# Designing a minibinder against a bacterial PIN domain

The target is a bacterial PIN domain-containing protein.

Target sequence: MGKKYLIDSNCIIDFCNGKLPAPARELFFAIEQPVISVITQIEVLGFEIAERKEEKLLNDFISIATILPLNLPVALKTIEIKKRARIKLPDAVIAATALHVNSILLTRNVSDFKHIAGLKLQNPWDL

Starting binder: NKEEKRELQIRFYIALLYQLKEFERALREVIEENPEDEELKKIVRKILKEARKIHRKLWKKIRKLAKQ

All structures and outcomes here are computed predictions, with no experiment to confirm them.

## Round 1

What happens when the binder changes alanine 26 to asparagine and lysine 60 to arginine? Ala26 rests against target Leu72; Lys60 has no steady partner.

Result: The variant scores above the start and becomes the parent. Asn26 still meets Leu72 and Arg60 stays free, so the contacts leave the gain unexplained.

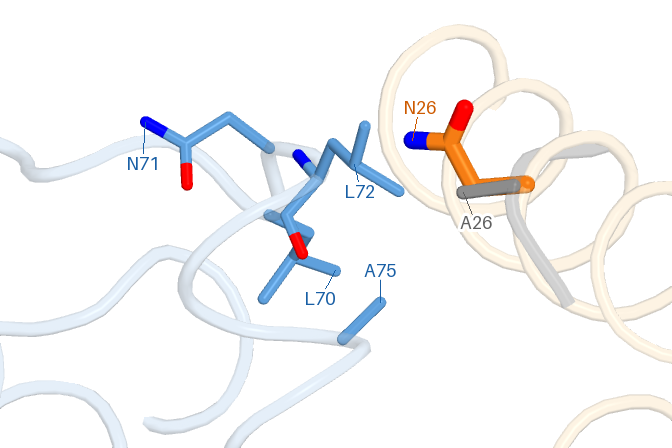
Alanine 26 to asparagine near target Leu72, with the old side chain gray, the new orange and target residues blue. Here and below, any dashes link polar atoms that lie close in one sampled model; the text counts only contacts that most of the models share.

## Round 2

What about tyrosine 13 to valine, leucine 27 to isoleucine, isoleucine 47 to tryptophan and lysine 61 to isoleucine? Tyr13 and Lys61 contact target Leu45, Leu27 meets target Ile79, and Ile47 touches target Ile79, Lys82 and Leu89.

Result: This scores far below the parent, with no reliable placement on the target. Bulky tryptophan may crowd the interface, though any of the four could contribute.

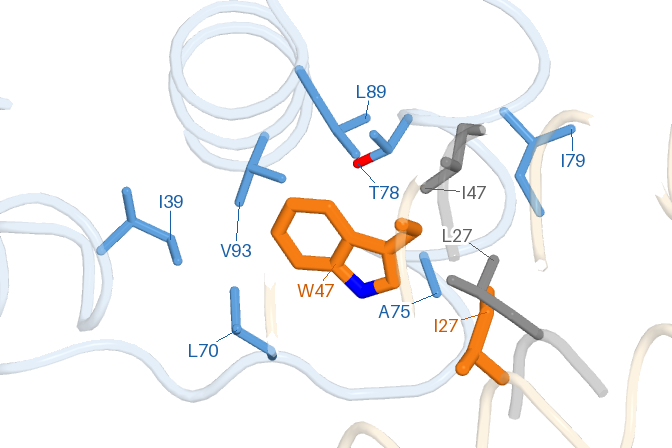
Isoleucine 47 to tryptophan and leucine 27 to isoleucine near target Ile79 and Leu89.

## Round 3

How do isoleucine 43 to tryptophan and alanine 51 to leucine fare? On the binder's second helix, Ile43 touches target Lys83 and Ala51 grazes target Leu89.

Result: The pair scores below the parent. Trp43 adds target Lys82 and Leu51 presses against Leu89, but binder Phe23 loses Leu89 and binder Gln19 loses a hydrogen bond. Added bulk may displace the first helix.

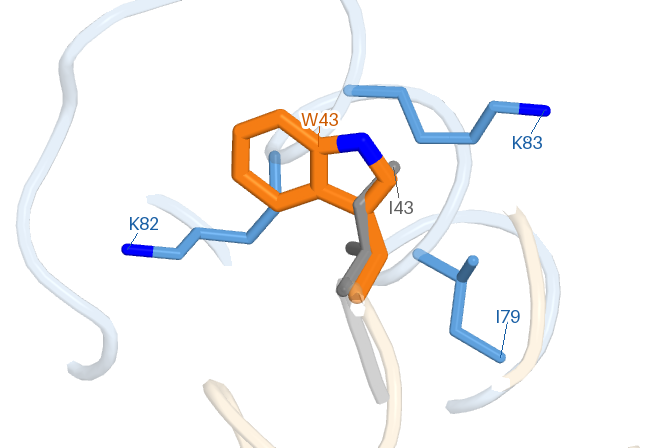
Isoleucine 43 to tryptophan near target Lys82 and Lys83.

## Round 4

What follows from phenylalanine 23 to leucine and asparagine 26 to leucine? Phe23 sits among target Leu70, Ala75, Leu89 and Val93, while Asn26 touches target Leu72.

Result: The design scores far below the parent and cannot be placed confidently. Leucine may fill that hydrophobic pocket less completely than a ring, although the two substitutions are not separated.

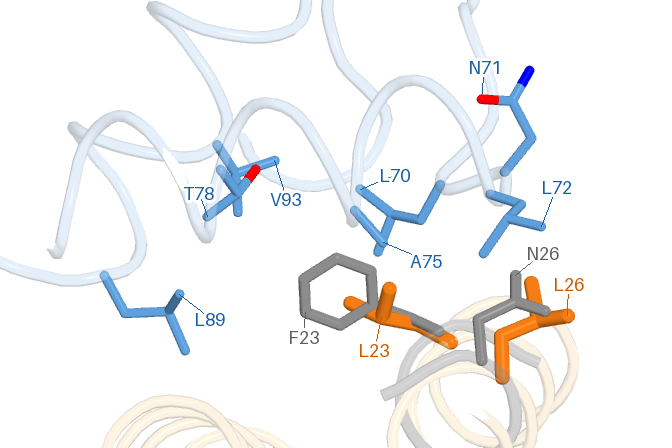
Phenylalanine 23 and asparagine 26, each to leucine, near target Leu70 and Leu72.

## Round 5

What do tyrosine 13 to glutamate and alanine 51 to glutamine do? Tyr13 lies on target Leu45, and Ala51 brushes target Leu89.

Result: Together they score below the parent. Both contacts persist, leaving no clear cause; a charged glutamate may suit nonpolar Leu45 less well than tyrosine's ring.

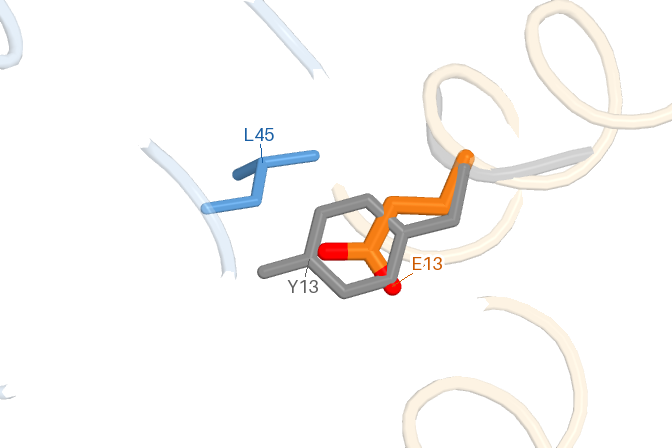
Tyrosine 13 to glutamate beside target Leu45.

## Round 6

What comes of isoleucine 14 to leucine, leucine 16 to methionine, leucine 40 to lysine and isoleucine 43 to alanine? Ile14 has no regular partner, Leu16 touches target Val38, Gln41 and Ile42, Leu40 grazes target Ile79, and Ile43 meets target Lys83.

Result: The variant scores about level with the parent, which stays. Met16 trades Val38 for target Leu45, and Ala43 still reaches Lys83, suggesting position 43 needs little bulk.

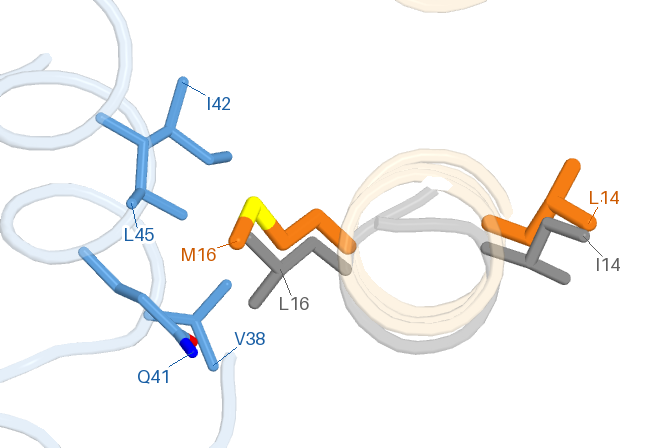
Leucine 16 to methionine and isoleucine 14 to leucine, with target Gln41 and Leu45.

## Round 7

How about phenylalanine 12 to alanine and leucine 16 to asparagine? Phe12 covers target Gln41 and Leu45; Leu16 meets target Val38, Gln41 and Ile42.

Result: This scores above the parent, and both substitutions carry forward. Ala12 makes no lasting contact, while Asn16 keeps Val38 and Ile42 and hydrogen-bonds to Gln41. Pairing two amides plausibly helps, though removing the ring could also matter.

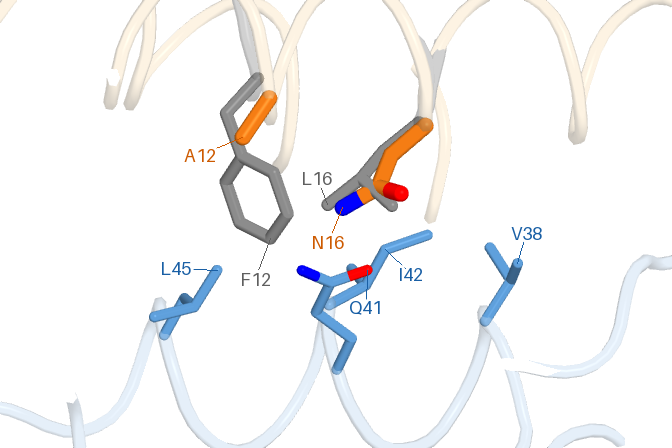
Leucine 16 to asparagine and phenylalanine 12 to alanine near target Gln41.

## Round 8

What happens with leucine 40 to histidine, isoleucine 47 to tyrosine, glutamate 50 to tryptophan and alanine 51 to phenylalanine? Leu40 skims target Ile79 and Lys83, Ile47 touches target Ile79, Lys82 and Leu89, and Ala51 grazes Leu89. Glu50 forms a salt bridge with Lys82 and hydrogen-bonds to Leu89's backbone.

Result: The set scores far below the parent. His40 meets Ile79, Tyr47 keeps only Leu89, Trp50 moves to target Ile39 and Pro90, and Phe51 finds no partner. Losing Glu50's polar bonds probably contributes.

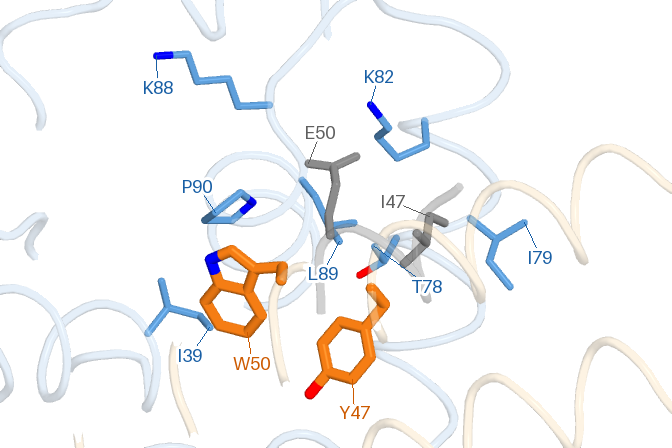
Glutamate 50 to tryptophan and isoleucine 47 to tyrosine near target Lys82 and Leu89.

## Round 9

Where do glutamine 19 to glycine and asparagine 26 to lysine lead? Gln19 lies against target Val38, Pro69 and Leu70, hydrogen-bonding to Leu70's backbone. Asn26 touches target Leu72.

Result: They score far below the parent. Lys26 adds target Asn71, but Gly19 only brushes Leu70. Glycine lacks a side chain and tends to loosen helices, making it the likelier cause.

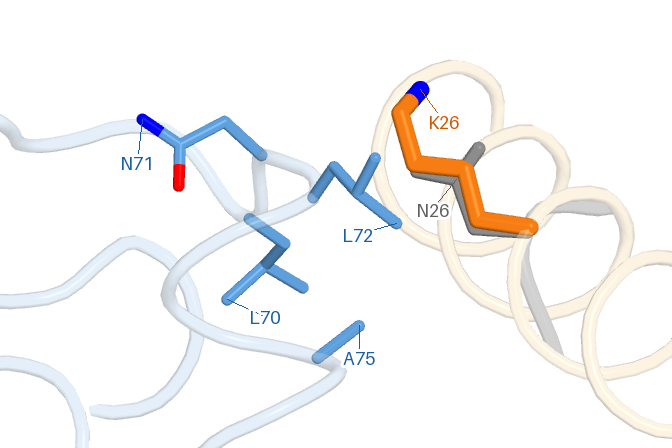
Asparagine 26 to lysine near target Asn71 and Leu72.

## Round 10

What about leucine 20 to arginine, phenylalanine 23 to tyrosine, isoleucine 47 to valine and glutamate 50 to aspartate? Leu20 touches target Ile42, Phe23 fills its pocket, and Ile47 and Glu50 both contact target Lys82 and Leu89.

Result: Scoring far below the parent, this variant has no dependable pose. A charge and a hydroxyl may be costly to bury, and the shorter side chains may not reach as far.

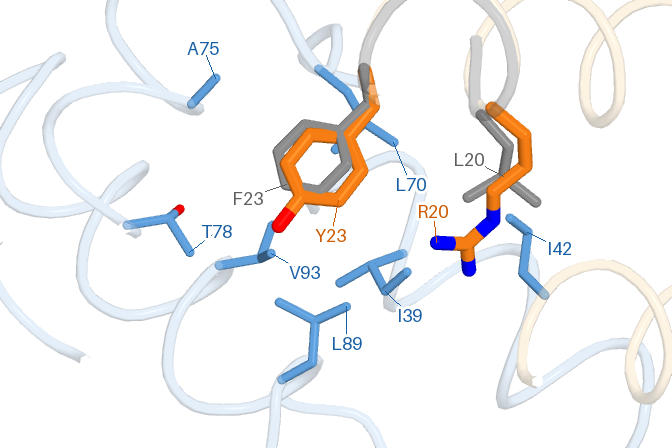
Phenylalanine 23 to tyrosine and leucine 20 to arginine, overlaid on the parent's pose near target Ile42 and Leu70.

## Round 11

How do leucine 20 to glutamine and isoleucine 47 to valine compare? Leu20 rests on target Ile42, and Ile47 on target Ile79, Lys82 and Leu89.

Result: The pair scores far below the parent. Gln20 leaves Ile42 and only grazes target Ile39 and Leu70, while Val47 loses Ile79. Thinner hydrophobic packing from both helices is the likely reason.

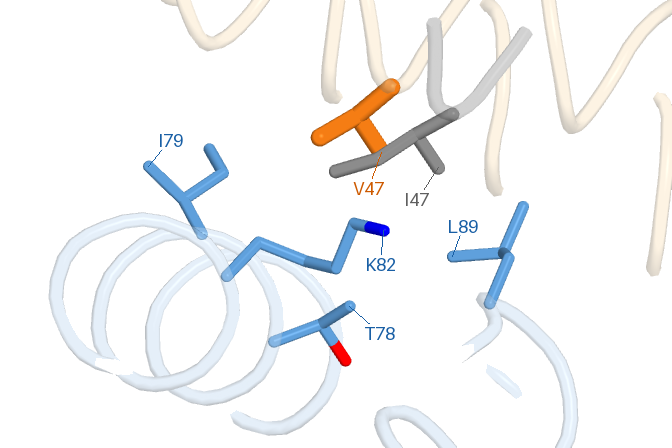
Isoleucine 47 to valine near target Ile79 and Leu89.

## Round 12

What follows from phenylalanine 23 to glutamine, isoleucine 43 to aspartate, lysine 61 to asparagine and lysine 64 to tyrosine? Phe23 occupies its pocket; the others contact target Lys83, Gly46 and Glu48, respectively.

Result: The variant scores roughly even with the parent and is not kept. It docks differently: Gln23 hydrogen-bonds to target Ile67's backbone, Asp43 pairs with target Lys82, Asn61 bonds to target Glu55, and Tyr64 meets target Arg52. The tie therefore says little about glutamine in the original pocket.

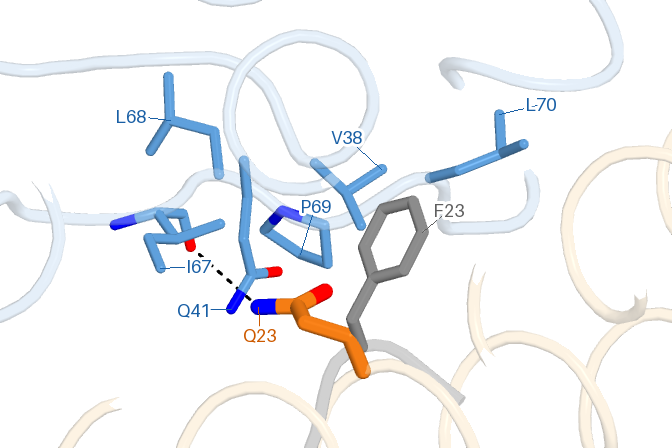
Phenylalanine 23 to glutamine near target Ile67 and Pro69, with the parent overlaid on the new pose.

## Round 13

What do isoleucine 31 to alanine and isoleucine 43 to threonine change? Ile31 has no consistent partner, and Ile43 touches target Lys83.

Result: They score about the same as the parent, which remains. Thr43 reaches target Ile79, Lys82 and Lys83, but these extra contacts bring no clear benefit.

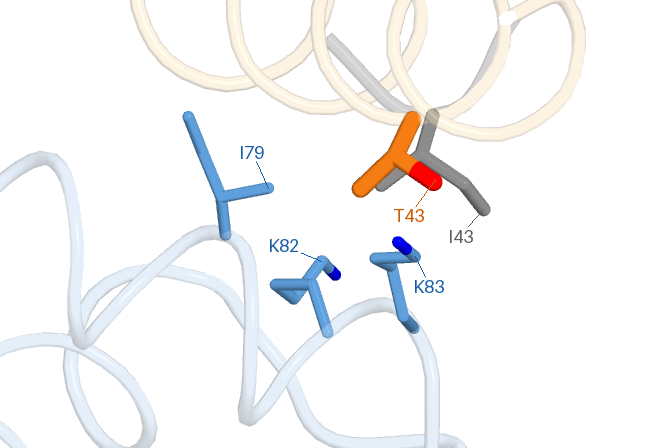
Isoleucine 43 to threonine near target Ile79, Lys82 and Lys83.

## Round 14

How about asparagine 16 to glutamine, leucine 20 to lysine, phenylalanine 23 to tyrosine and glutamate 50 to lysine? Asn16 bonds to target Gln41, Leu20 meets target Ile42, Phe23 fills its pocket, and Glu50 pairs with target Lys82.

Result: This scores far below the parent, and its placement is uncertain. Lys50 may repel Lys82, and Lys20 would put charge against a hydrophobic surface.

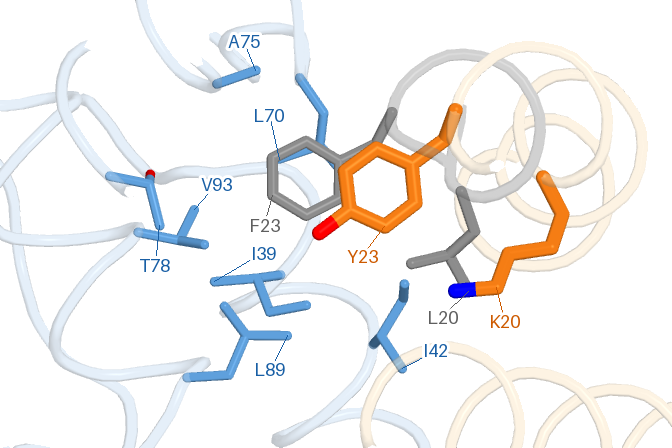
Phenylalanine 23 to tyrosine and leucine 20 to lysine, overlaid on the parent's pose near target Ile42 and Leu70.

## Round 15

What comes of lysine 46 to glutamate and histidine 55 to glutamate? Neither original residue steadily touches the target.

Result: The design scores on a par with the parent and is set aside. Neither glutamate finds a partner, which probably explains the tolerance.

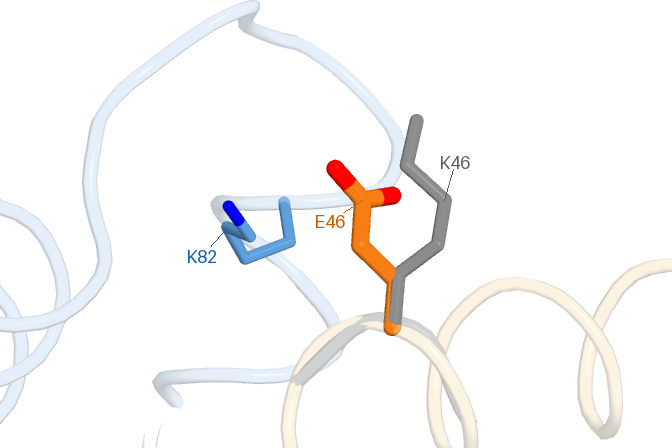
Lysine 46 to glutamate, with target Lys82.

## Round 16

How do phenylalanine 23 to valine and lysine 61 to glutamate fare? Phe23 contacts target Leu70, Ala75, Thr78, Leu89 and Val93; Lys61 touches target Gly46.

Result: They score far below the parent. The binder shifts, leaving Val23 on target Val38 and Glu61 unpartnered. Vacating the pocket without round 12's new polar bonds may explain the drop.

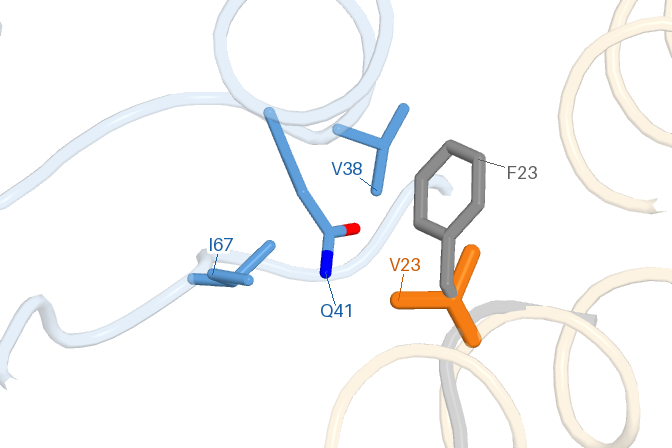
Phenylalanine 23 to valine near target Val38, with the parent overlaid on the new pose.

## Round 17

What about asparagine 16 to glutamine, leucine 20 to alanine, isoleucine 54 to threonine and lysine 64 to phenylalanine? Asn16 bonds to target Gln41, Leu20 touches target Ile42, Ile54 meets target Ile39 and Pro90, and Lys64 pairs with target Glu48.

Result: The combination scores far below the parent, without a trustworthy pose. Smaller side chains at 20 and 54 may remove needed packing, and phenylalanine cannot form a salt bridge.

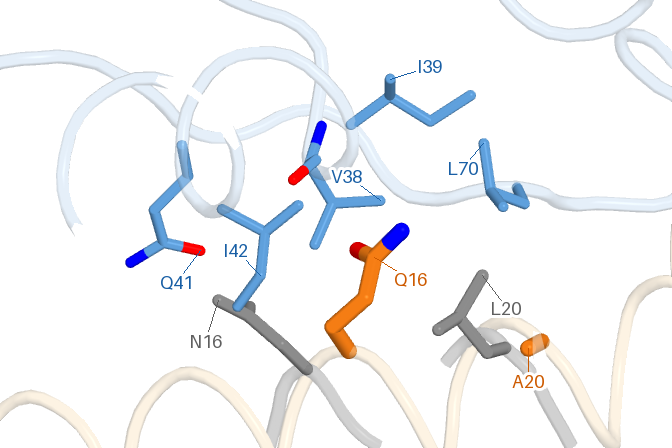
Asparagine 16 to glutamine and leucine 20 to alanine near target Gln41 and Ile42.

## Round 18

What happens with alanine 15 to glycine, leucine 17 to isoleucine, leucine 20 to phenylalanine and lysine 49 to arginine? Only Leu20 has a steady partner, target Ile42.

Result: The variant scores above the parent, and all four substitutions are kept. Phe20 spans target Ile39, Ile42 and Leu70, while the other three remain unengaged. The ring's broader hydrophobic coverage is the likeliest reason, though binder Lys5 also gains a salt bridge with target Glu55.

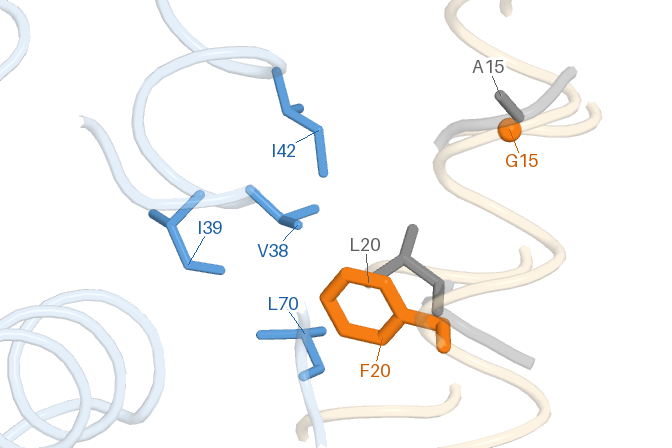
Leucine 20 to phenylalanine and alanine 15 to glycine, with target Ile39, Ile42 and Leu70.

## What this target wants

The best design combines rounds 1, 7 and 18. It scores far above the start, with a confidently predicted interface.

Final binder: NKEEKRELQIRAYIGNIYQFKEFERNLREVIEENPEDEELKKIVRKILREARKIHRKLWRKIRKLAKQ

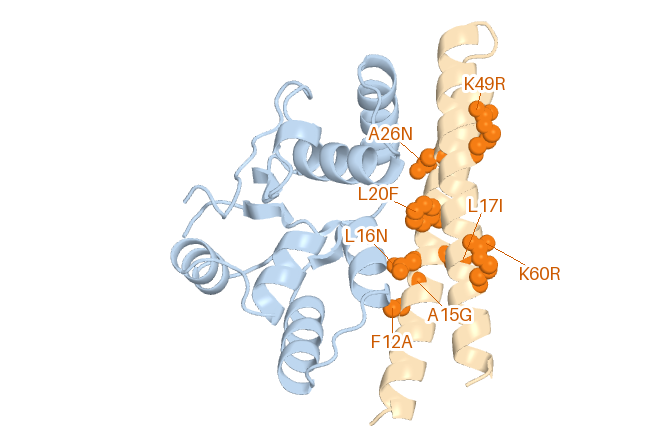
The final complex, with the target pale blue, the binder pale orange and substituted side chains as orange spheres.

The predictions favor a hydrophobic center on the binder: Phe20 against target Ile39, Ile42 and Leu70; Phe23 among target Leu70, Ala75, Thr78 and Leu89; and medium-sized Ile47 across target Ile79 and Leu89. Around it, they favor polar side chains with partners, notably binder Gln19 bonding to target Leu70's backbone and binder Glu50 pairing with target Lys82. Asparagine is accommodated at binder positions 16 and 26, although Asn16's hydrogen bond is absent from the final model. Position 43 tolerates smaller residues.

Because substitutions always come in groups, what to avoid in the binder is an inference. The predictions disfavor small or polar residues at 20, replacing Phe23 in this pose, valine or aromatics at 47, bulk at 51, and giving up the polar bonds of Gln19 or Glu50.